# Side-chain edits in a minibinder against Rpo6

The target was the DNA-directed RNA polymerase subunit Rpo6 from Thermoprotei.

Target sequence: MSISLPKSPEEIIPPKKLTRFERARIIGARALQLSMGAPPFIDVSNLPKDPIIIAEKELEMGVLPLTIVRWLRGEVKQLIPVKWLIEEEKKEYYLIKQ

Starting binder: DDEEEAEKELKDLIGTLREDKDGNLYIIDSSNPELTDLEQADILIKLTGKAADAFKKRDPKLAKTLKKIFKLFKKTKEEAENQ

Here is the predicted structure of the unmutated complex.
Amino acid sequence: MSISLPKSPEEIIPPKKLTRFERARIIGARALQLSMGAPPFIDVSNLPKDPIIIAEKELEMGVLPLTIVRWLRGEVKQLIPVKWLIEEEKKEYYLIKQ
Amino acid sequence: DDEEEAEKELKDLIGTLREDKDGNLYIIDSSNPELTDLEQADILIKLTGKAADAFKKRDPKLAKTLKKIFKLFKKTKEEAENQ
């Protein structure tokens, strides 16, 4: 079993965005941590005290220092910074809206 | 201790954040590579639902969060099926 660390977003095993399942797992895991007392990475003074909402905002702002794992045909797994995927999502959104 | 055991198991199954020596956090993928995303979602839906019920009296705030996570996974699965 080999582990790949992509050097740039071009090496990401597609898609260059979080899948709906990856997003849900990240939000769920982070919300659980917040509910158990973990400090937020963002200013929450203007947000509802709801761990799901806070986790969603943290993810959207790209401040979560998390890495996800993707498999390529069972032989290679790739460790991808979540921040890279969020940044790629924002680039694609901007191109479509302009 | 029942609730601490359930909490640890759920945290492990949703994915856990670990901190390396440089302060980076990461999710350790505990999924079986032979499971599809939908099969994995079914497992997470069942576990979060059972955990929410288990904590309902002893930690209502955690139980509420777990129920929201349960609903999040269920909605995600339904959206994928209606694709």

All structures and effects on binding described here were predicted by computation rather than measured.

## Glu7Ala/Ile69Ser

The Glu7Ala/Ile69Ser variant was predicted to associate far less readily than the template, the best design so far. Binder position 7 made no stable contact either way. Ile69, in the binder's third helix, had packed against target Gly28 and Leu32, which serine only grazed. Lost nonpolar packing was the likely cause, though the edits were not separated.

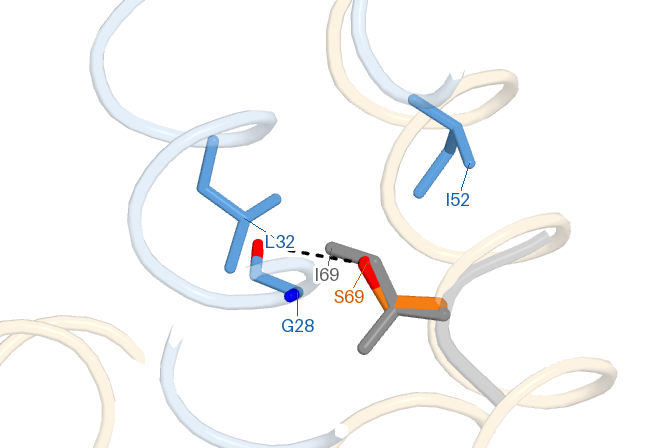
Ile69Ser near target Gly28, Leu32 and Ile52, with the old side chain gray, the new one orange and target residues blue. The close-ups each come from a single predicted structure, whose polar contacts are dashed; the text follows the consensus of the predictions, so the two can differ.

## Asp37Phe/Leu72Tyr

Introduced into the binder, Asp37Phe/Leu72Tyr severely compromised predicted affinity. Asp37, in the second helix, had rested on target Phe21, and Leu72, in the third, on target Ala24 and Ile27. Either ring might have crowded the interface, but no reliable pose emerged to show it.

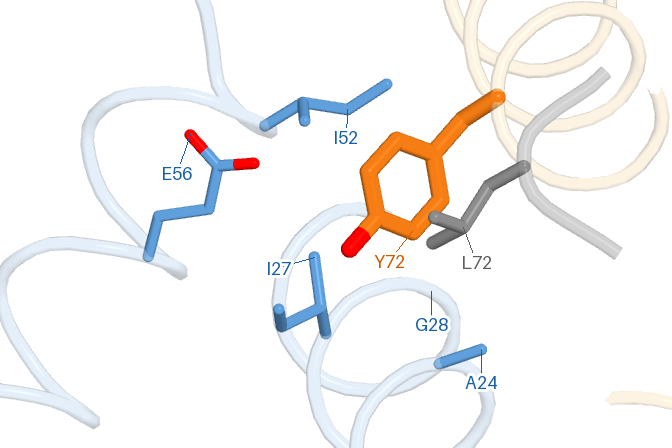
Leu72Tyr near target Ala24, Ile27, Gly28, Ile52 and Glu56.

## Leu62Trp/Phe73Gln

In silico, the affinity of Leu62Trp/Phe73Gln declined sharply. In the third helix, Leu62 had only brushed target Leu32 and Ser35, whereas Phe73 had covered target Ala24 and Arg25. The variant could not be placed confidently, so added bulk and lost aromatic packing both remained possible causes.

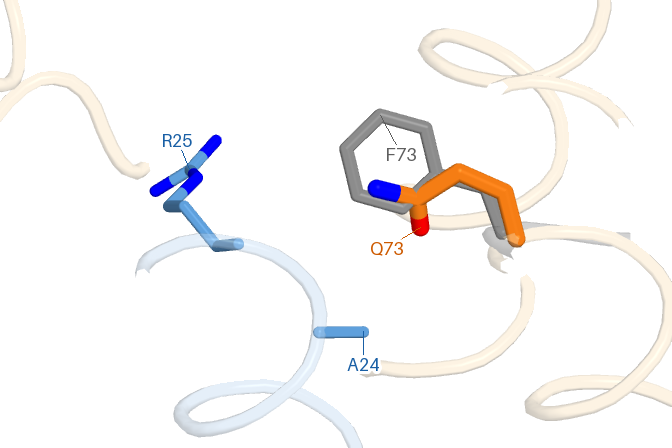
Phe73Gln near target Ala24 and Arg25.

## Asp29Asn

The Asp29Asn variant showed essentially unchanged predicted binding, and the template was kept. Asp29, in a binder loop, had packed on target Val69 and hydrogen-bonded to Trp71. The neutral amide only skimmed these residues and Arg25, suggesting that the original contacts contributed little.

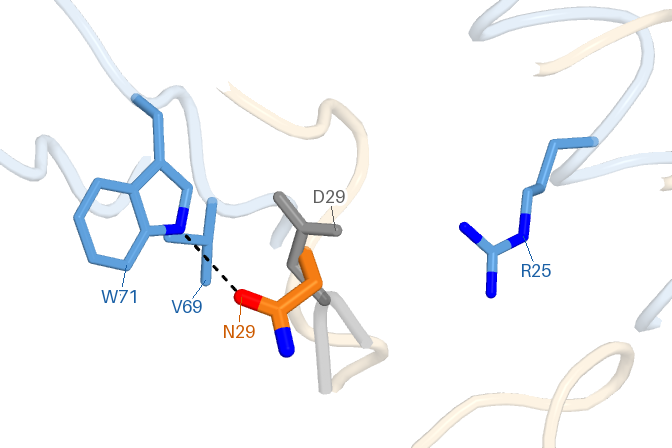
Asp29Asn near target Arg25, Val69 and Trp71.

## Ile27Phe

Once Ile27Phe was made, the modelled interaction was preserved, and the template stayed. In the binder's second strand, Ile27 had touched target Ile26 and formed a backbone hydrogen bond with Thr67. Phenylalanine lay instead on target Ala29 and Leu66, while binder Leu17 lost its packing, apparently an even trade.

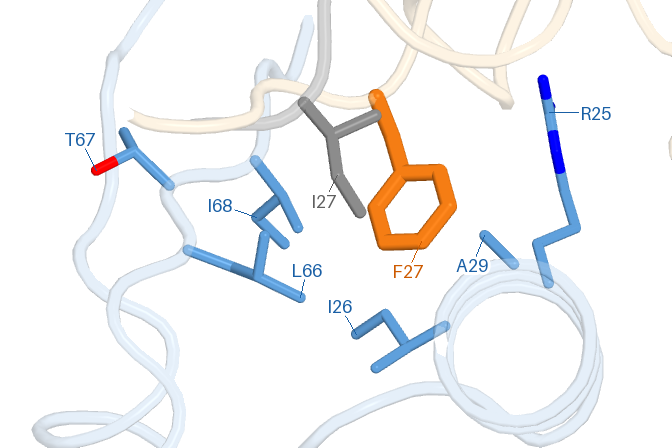
Ile27Phe near target Arg25, Ile26, Ala29, Leu66, Thr67 and Ile68.

## Ile69Asn/Phe73Thr

The Ile69Asn/Phe73Thr variant was expected to associate much less readily than the template, and its position on the target was uncertain. Polar groups replaced the hydrophobic side chains that had covered target Ala24, Arg25, Gly28 and Leu32. Such groups are costly to bury without hydrogen-bonding partners, which may explain the decline.

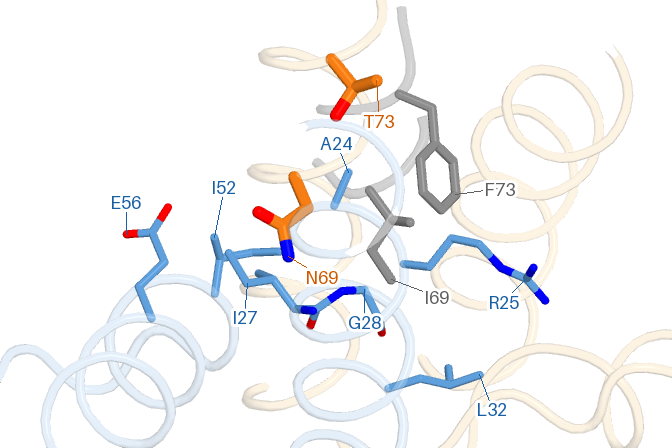
Ile69Asn/Phe73Thr laid onto the earlier design's pose, near target Ala24, Arg25, Gly28 and Leu32.

## Leu17Phe/Leu72Phe

Together, Leu17Phe/Leu72Phe compromised computed affinity. Phe17, in the first helix, kept leucine's contacts with target Gln33 and Leu66 and added Ala29 and Arg30. Phe72 still met target Ala24 and Ile27, but nearby binder Lys68 lost its packing on target Asp50 and Ile52. The larger rings may have disturbed the fit.

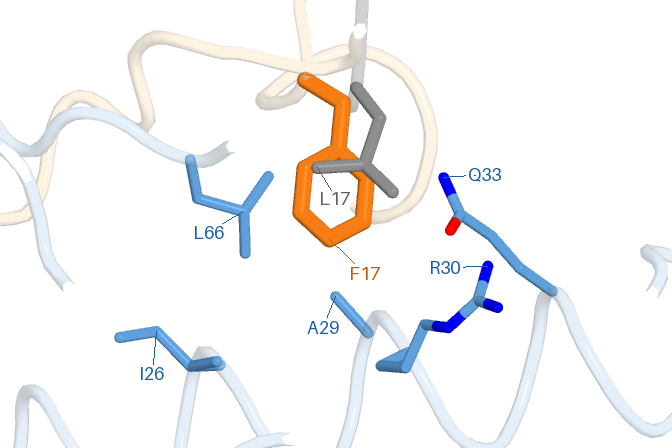
Leu17Phe near target Ile26, Ala29, Arg30, Gln33 and Leu66.

## Asp29Glu/Gln40Thr

The calculated affinity of Asp29Glu/Gln40Thr was on par with the template, which was retained. Glu29 still packed on target Val69 but lacked the hydrogen bond to Trp71, which again seemed dispensable. Position 40, in the binder's second helix, stayed at the fringe of target Arg25.

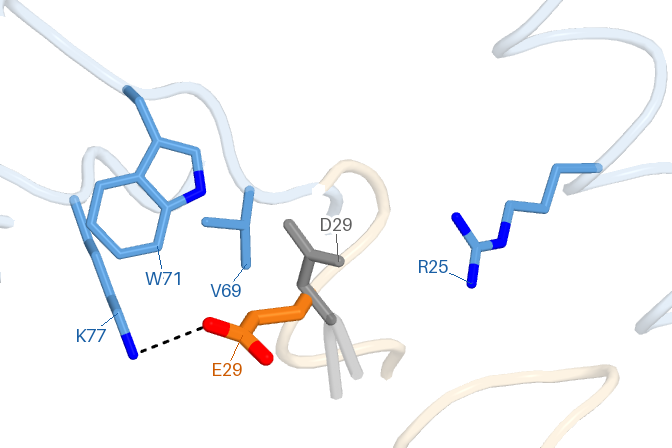
Asp29Glu near target Arg25, Val69, Trp71 and Lys77.

## Arg18Phe/Ala41Phe

The Arg18Phe/Ala41Phe variant showed better predicted binding and became the template. In the first strand, Arg18 had lacked a steady partner, whereas Phe18 packed on target Ala29 and Gln33. In the second helix, Phe41 extended alanine's contact with target Phe21 to Ala24. Binder Leu10 also reached target Met36, although binder Leu17 and Leu25 lost packing. Both rings plausibly covered exposed surface beside small alanines, but neither was tested alone.

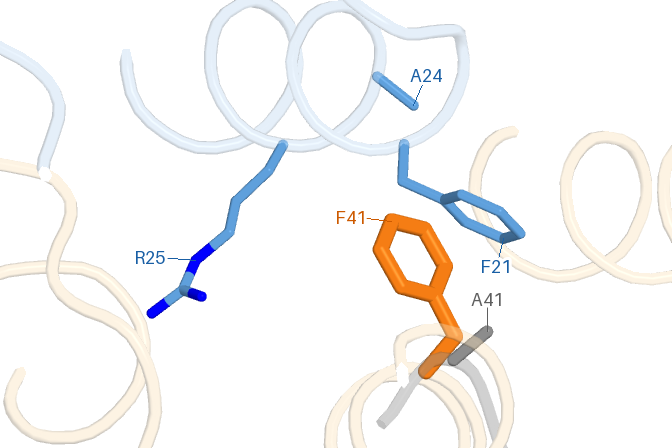
Ala41Phe near target Phe21, Ala24 and Arg25.

## Phe73Ser

With Phe73Ser in place, the modelled interaction was badly undermined. The ring had spanned target Ala24, Arg25 and Gly28, whereas serine held no lasting contact, and binder Leu10, Leu13 and Leu44 lost packing too. This single edit marked Phe73 as a likely anchor, filling the room left by the target's alanine and glycine.

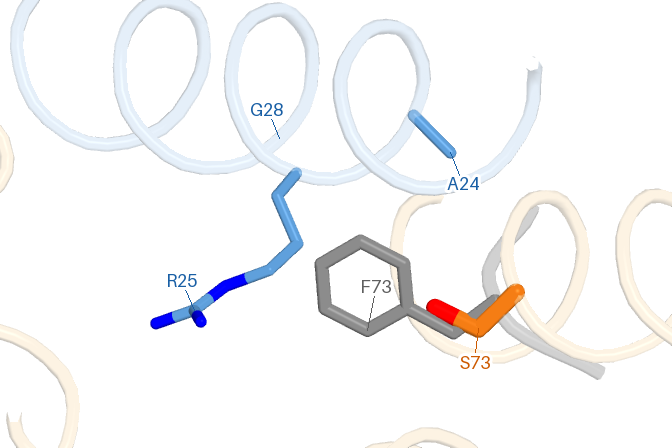
Phe73Ser near target Ala24, Arg25 and Gly28.

## Glu34Val

The Glu34Val variant was predicted to associate about as readily as the template and was not adopted. Neither side chain at this binder loop position engaged the target steadily, which probably explained the tolerance.

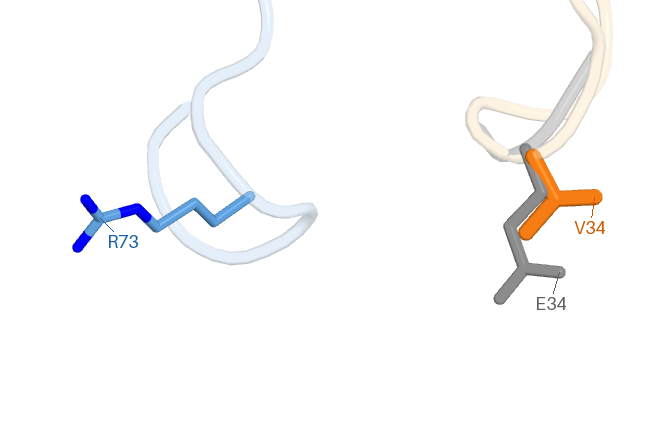
Glu34Val with target Arg73.

## Leu25Phe/Ala80Lys

The edits Leu25Phe/Ala80Lys gave a reduced predicted affinity. In a binder loop, Phe25 packed on target Pro65, which leucine had touched lightly. In the third helix, Ala80 had sat against target Phe21, but lysine merely grazed Arg20. Exchanging a compact nonpolar contact for a positive charge near arginine may have outweighed the new packing.

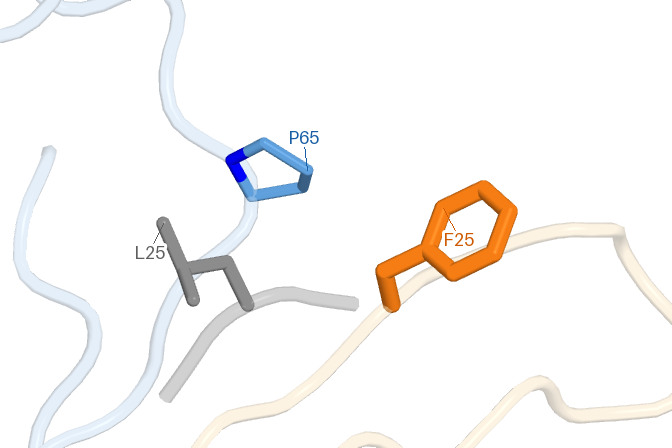
Leu25Phe near target Pro65, with the old binder laid onto the new pose.

## Ile28Lys/Phe73Leu

In silico, the affinity of Ile28Lys/Phe73Leu fell relative to the template. Position 28, in the second strand, kept its backbone hydrogen bond to target Arg25. Leu73 retained target Ala24 but no longer packed on Arg25 or Gly28, and binder Glu79 lost its salt bridge to target Arg20. Hydrophobicity alone seemed insufficient at position 73, although the lysine may have contributed.

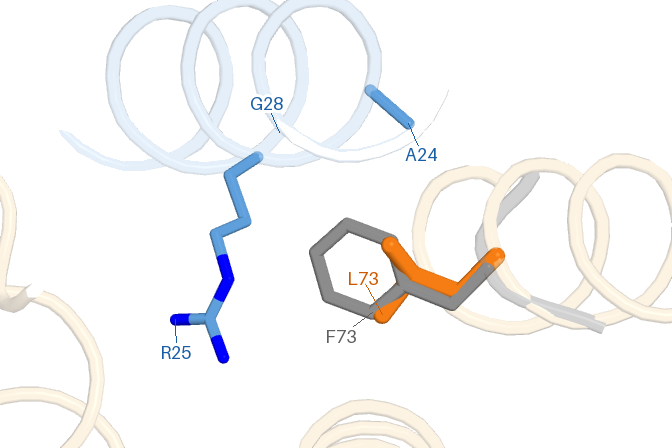
Phe73Leu near target Ala24, Arg25 and Gly28.

## Asp29Asn with Phe18 and Phe41 present

On this template, Asp29Asn showed better predicted binding and was carried forward. Asp29 had by now formed a salt bridge with target Arg25, which gave way to a backbone hydrogen bond with asparagine. Neighbouring binder Ile28 gained backbone pairing with target Thr67 and packing on Ile68. The benefit may have come from this reseating of the strand, and since the same edit had earlier been neutral, it appeared to depend on context.

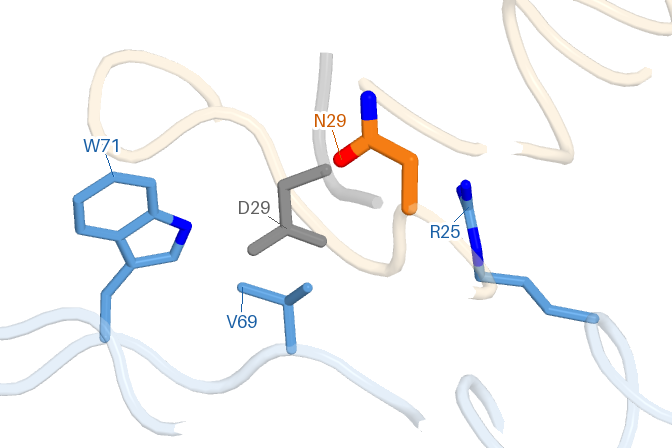
Asp29Asn near target Arg25, Val69 and Trp71.

## Ile69Val/Glu79Gln

Once Ile69Val/Glu79Gln was introduced, the computed interaction weakened. The shorter valine kept target Gly28 and Leu32 but lost Ala31. Further along the third helix, the salt bridge from Glu79 to target Arg20 became a hydrogen bond. Binder Phe18 also lost its packing, and binder Glu19 its salt bridge to target Lys77. Either edit could have been responsible.

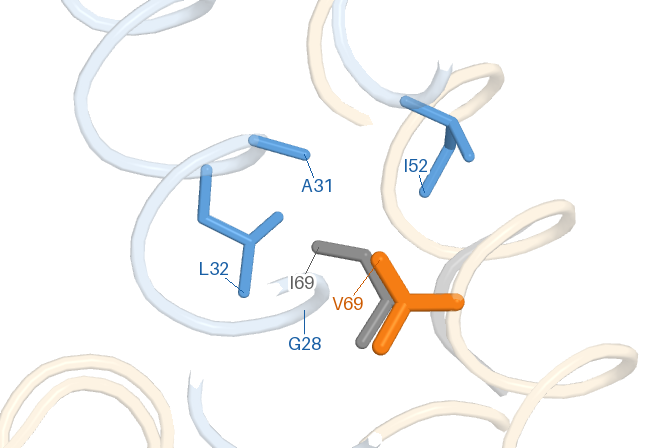
Ile69Val near target Gly28, Ala31, Leu32 and Ile52.

## Gln40Glu/Glu79Trp

The Gln40Glu/Glu79Trp variant was expected to associate less readily than the template. Glu40 gained a salt bridge to target Arg25, while Trp79 packed on target Arg20 in place of pairing with its charge. The contacts of binder Phe18 and Glu19 were again lost. Both variants that replaced Glu79 declined, suggesting, without isolating it, a role for that charge.

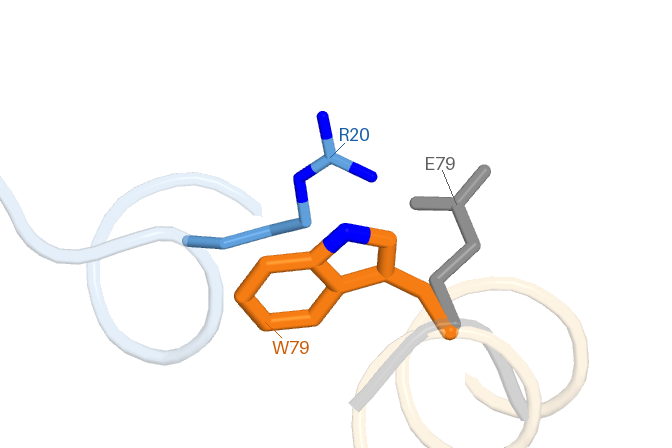
Glu79Trp with target Arg20.

## What the target favored

The best design carried Arg18Phe/Asp29Asn/Ala41Phe. It had a confidently modelled interface and was predicted to bind far better than the starting binder.

Final binder: DDEEEAEKELKDLIGTLFEDKDGNLYIINSSNPELTDLEQFDILIKLTGKAADAFKKRDPKLAKTLKKIFKLFKKTKEEAENQ

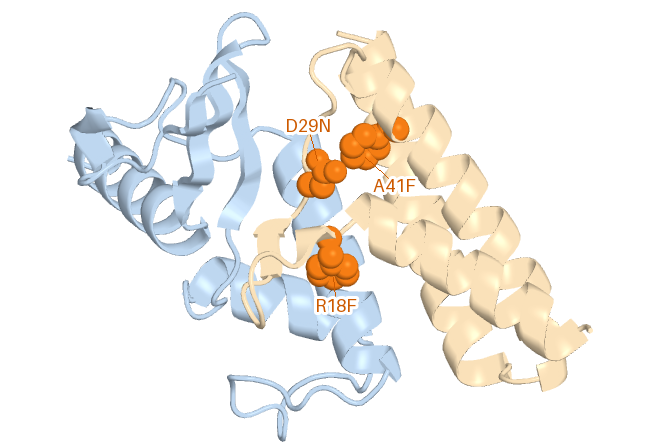
The final complex, with the target pale blue, the binder pale orange and side chains that differ from the start as orange spheres.

The predictions favored close hydrophobic coverage of the target helix from Phe21 to Leu32. Binder Phe73, over target Ala24, Arg25 and Gly28, had the clearest support. Paired edits also pointed to isoleucine at binder position 69, leucine at 72 and a small residue at 80. Added rings were favored jointly at binder positions 18, against target Ala29 and Gln33, and 41, against target Phe21 and Ala24.

Around this core, the models favored binder Glu79 opposite target Arg20 and, with the new rings present, a neutral Asn29 beside a strand paired with target Thr67. They argued against smaller or polar residues at binder positions 69 and 73 and, more tentatively, against aromatic bulk at 72 or lysine at 80.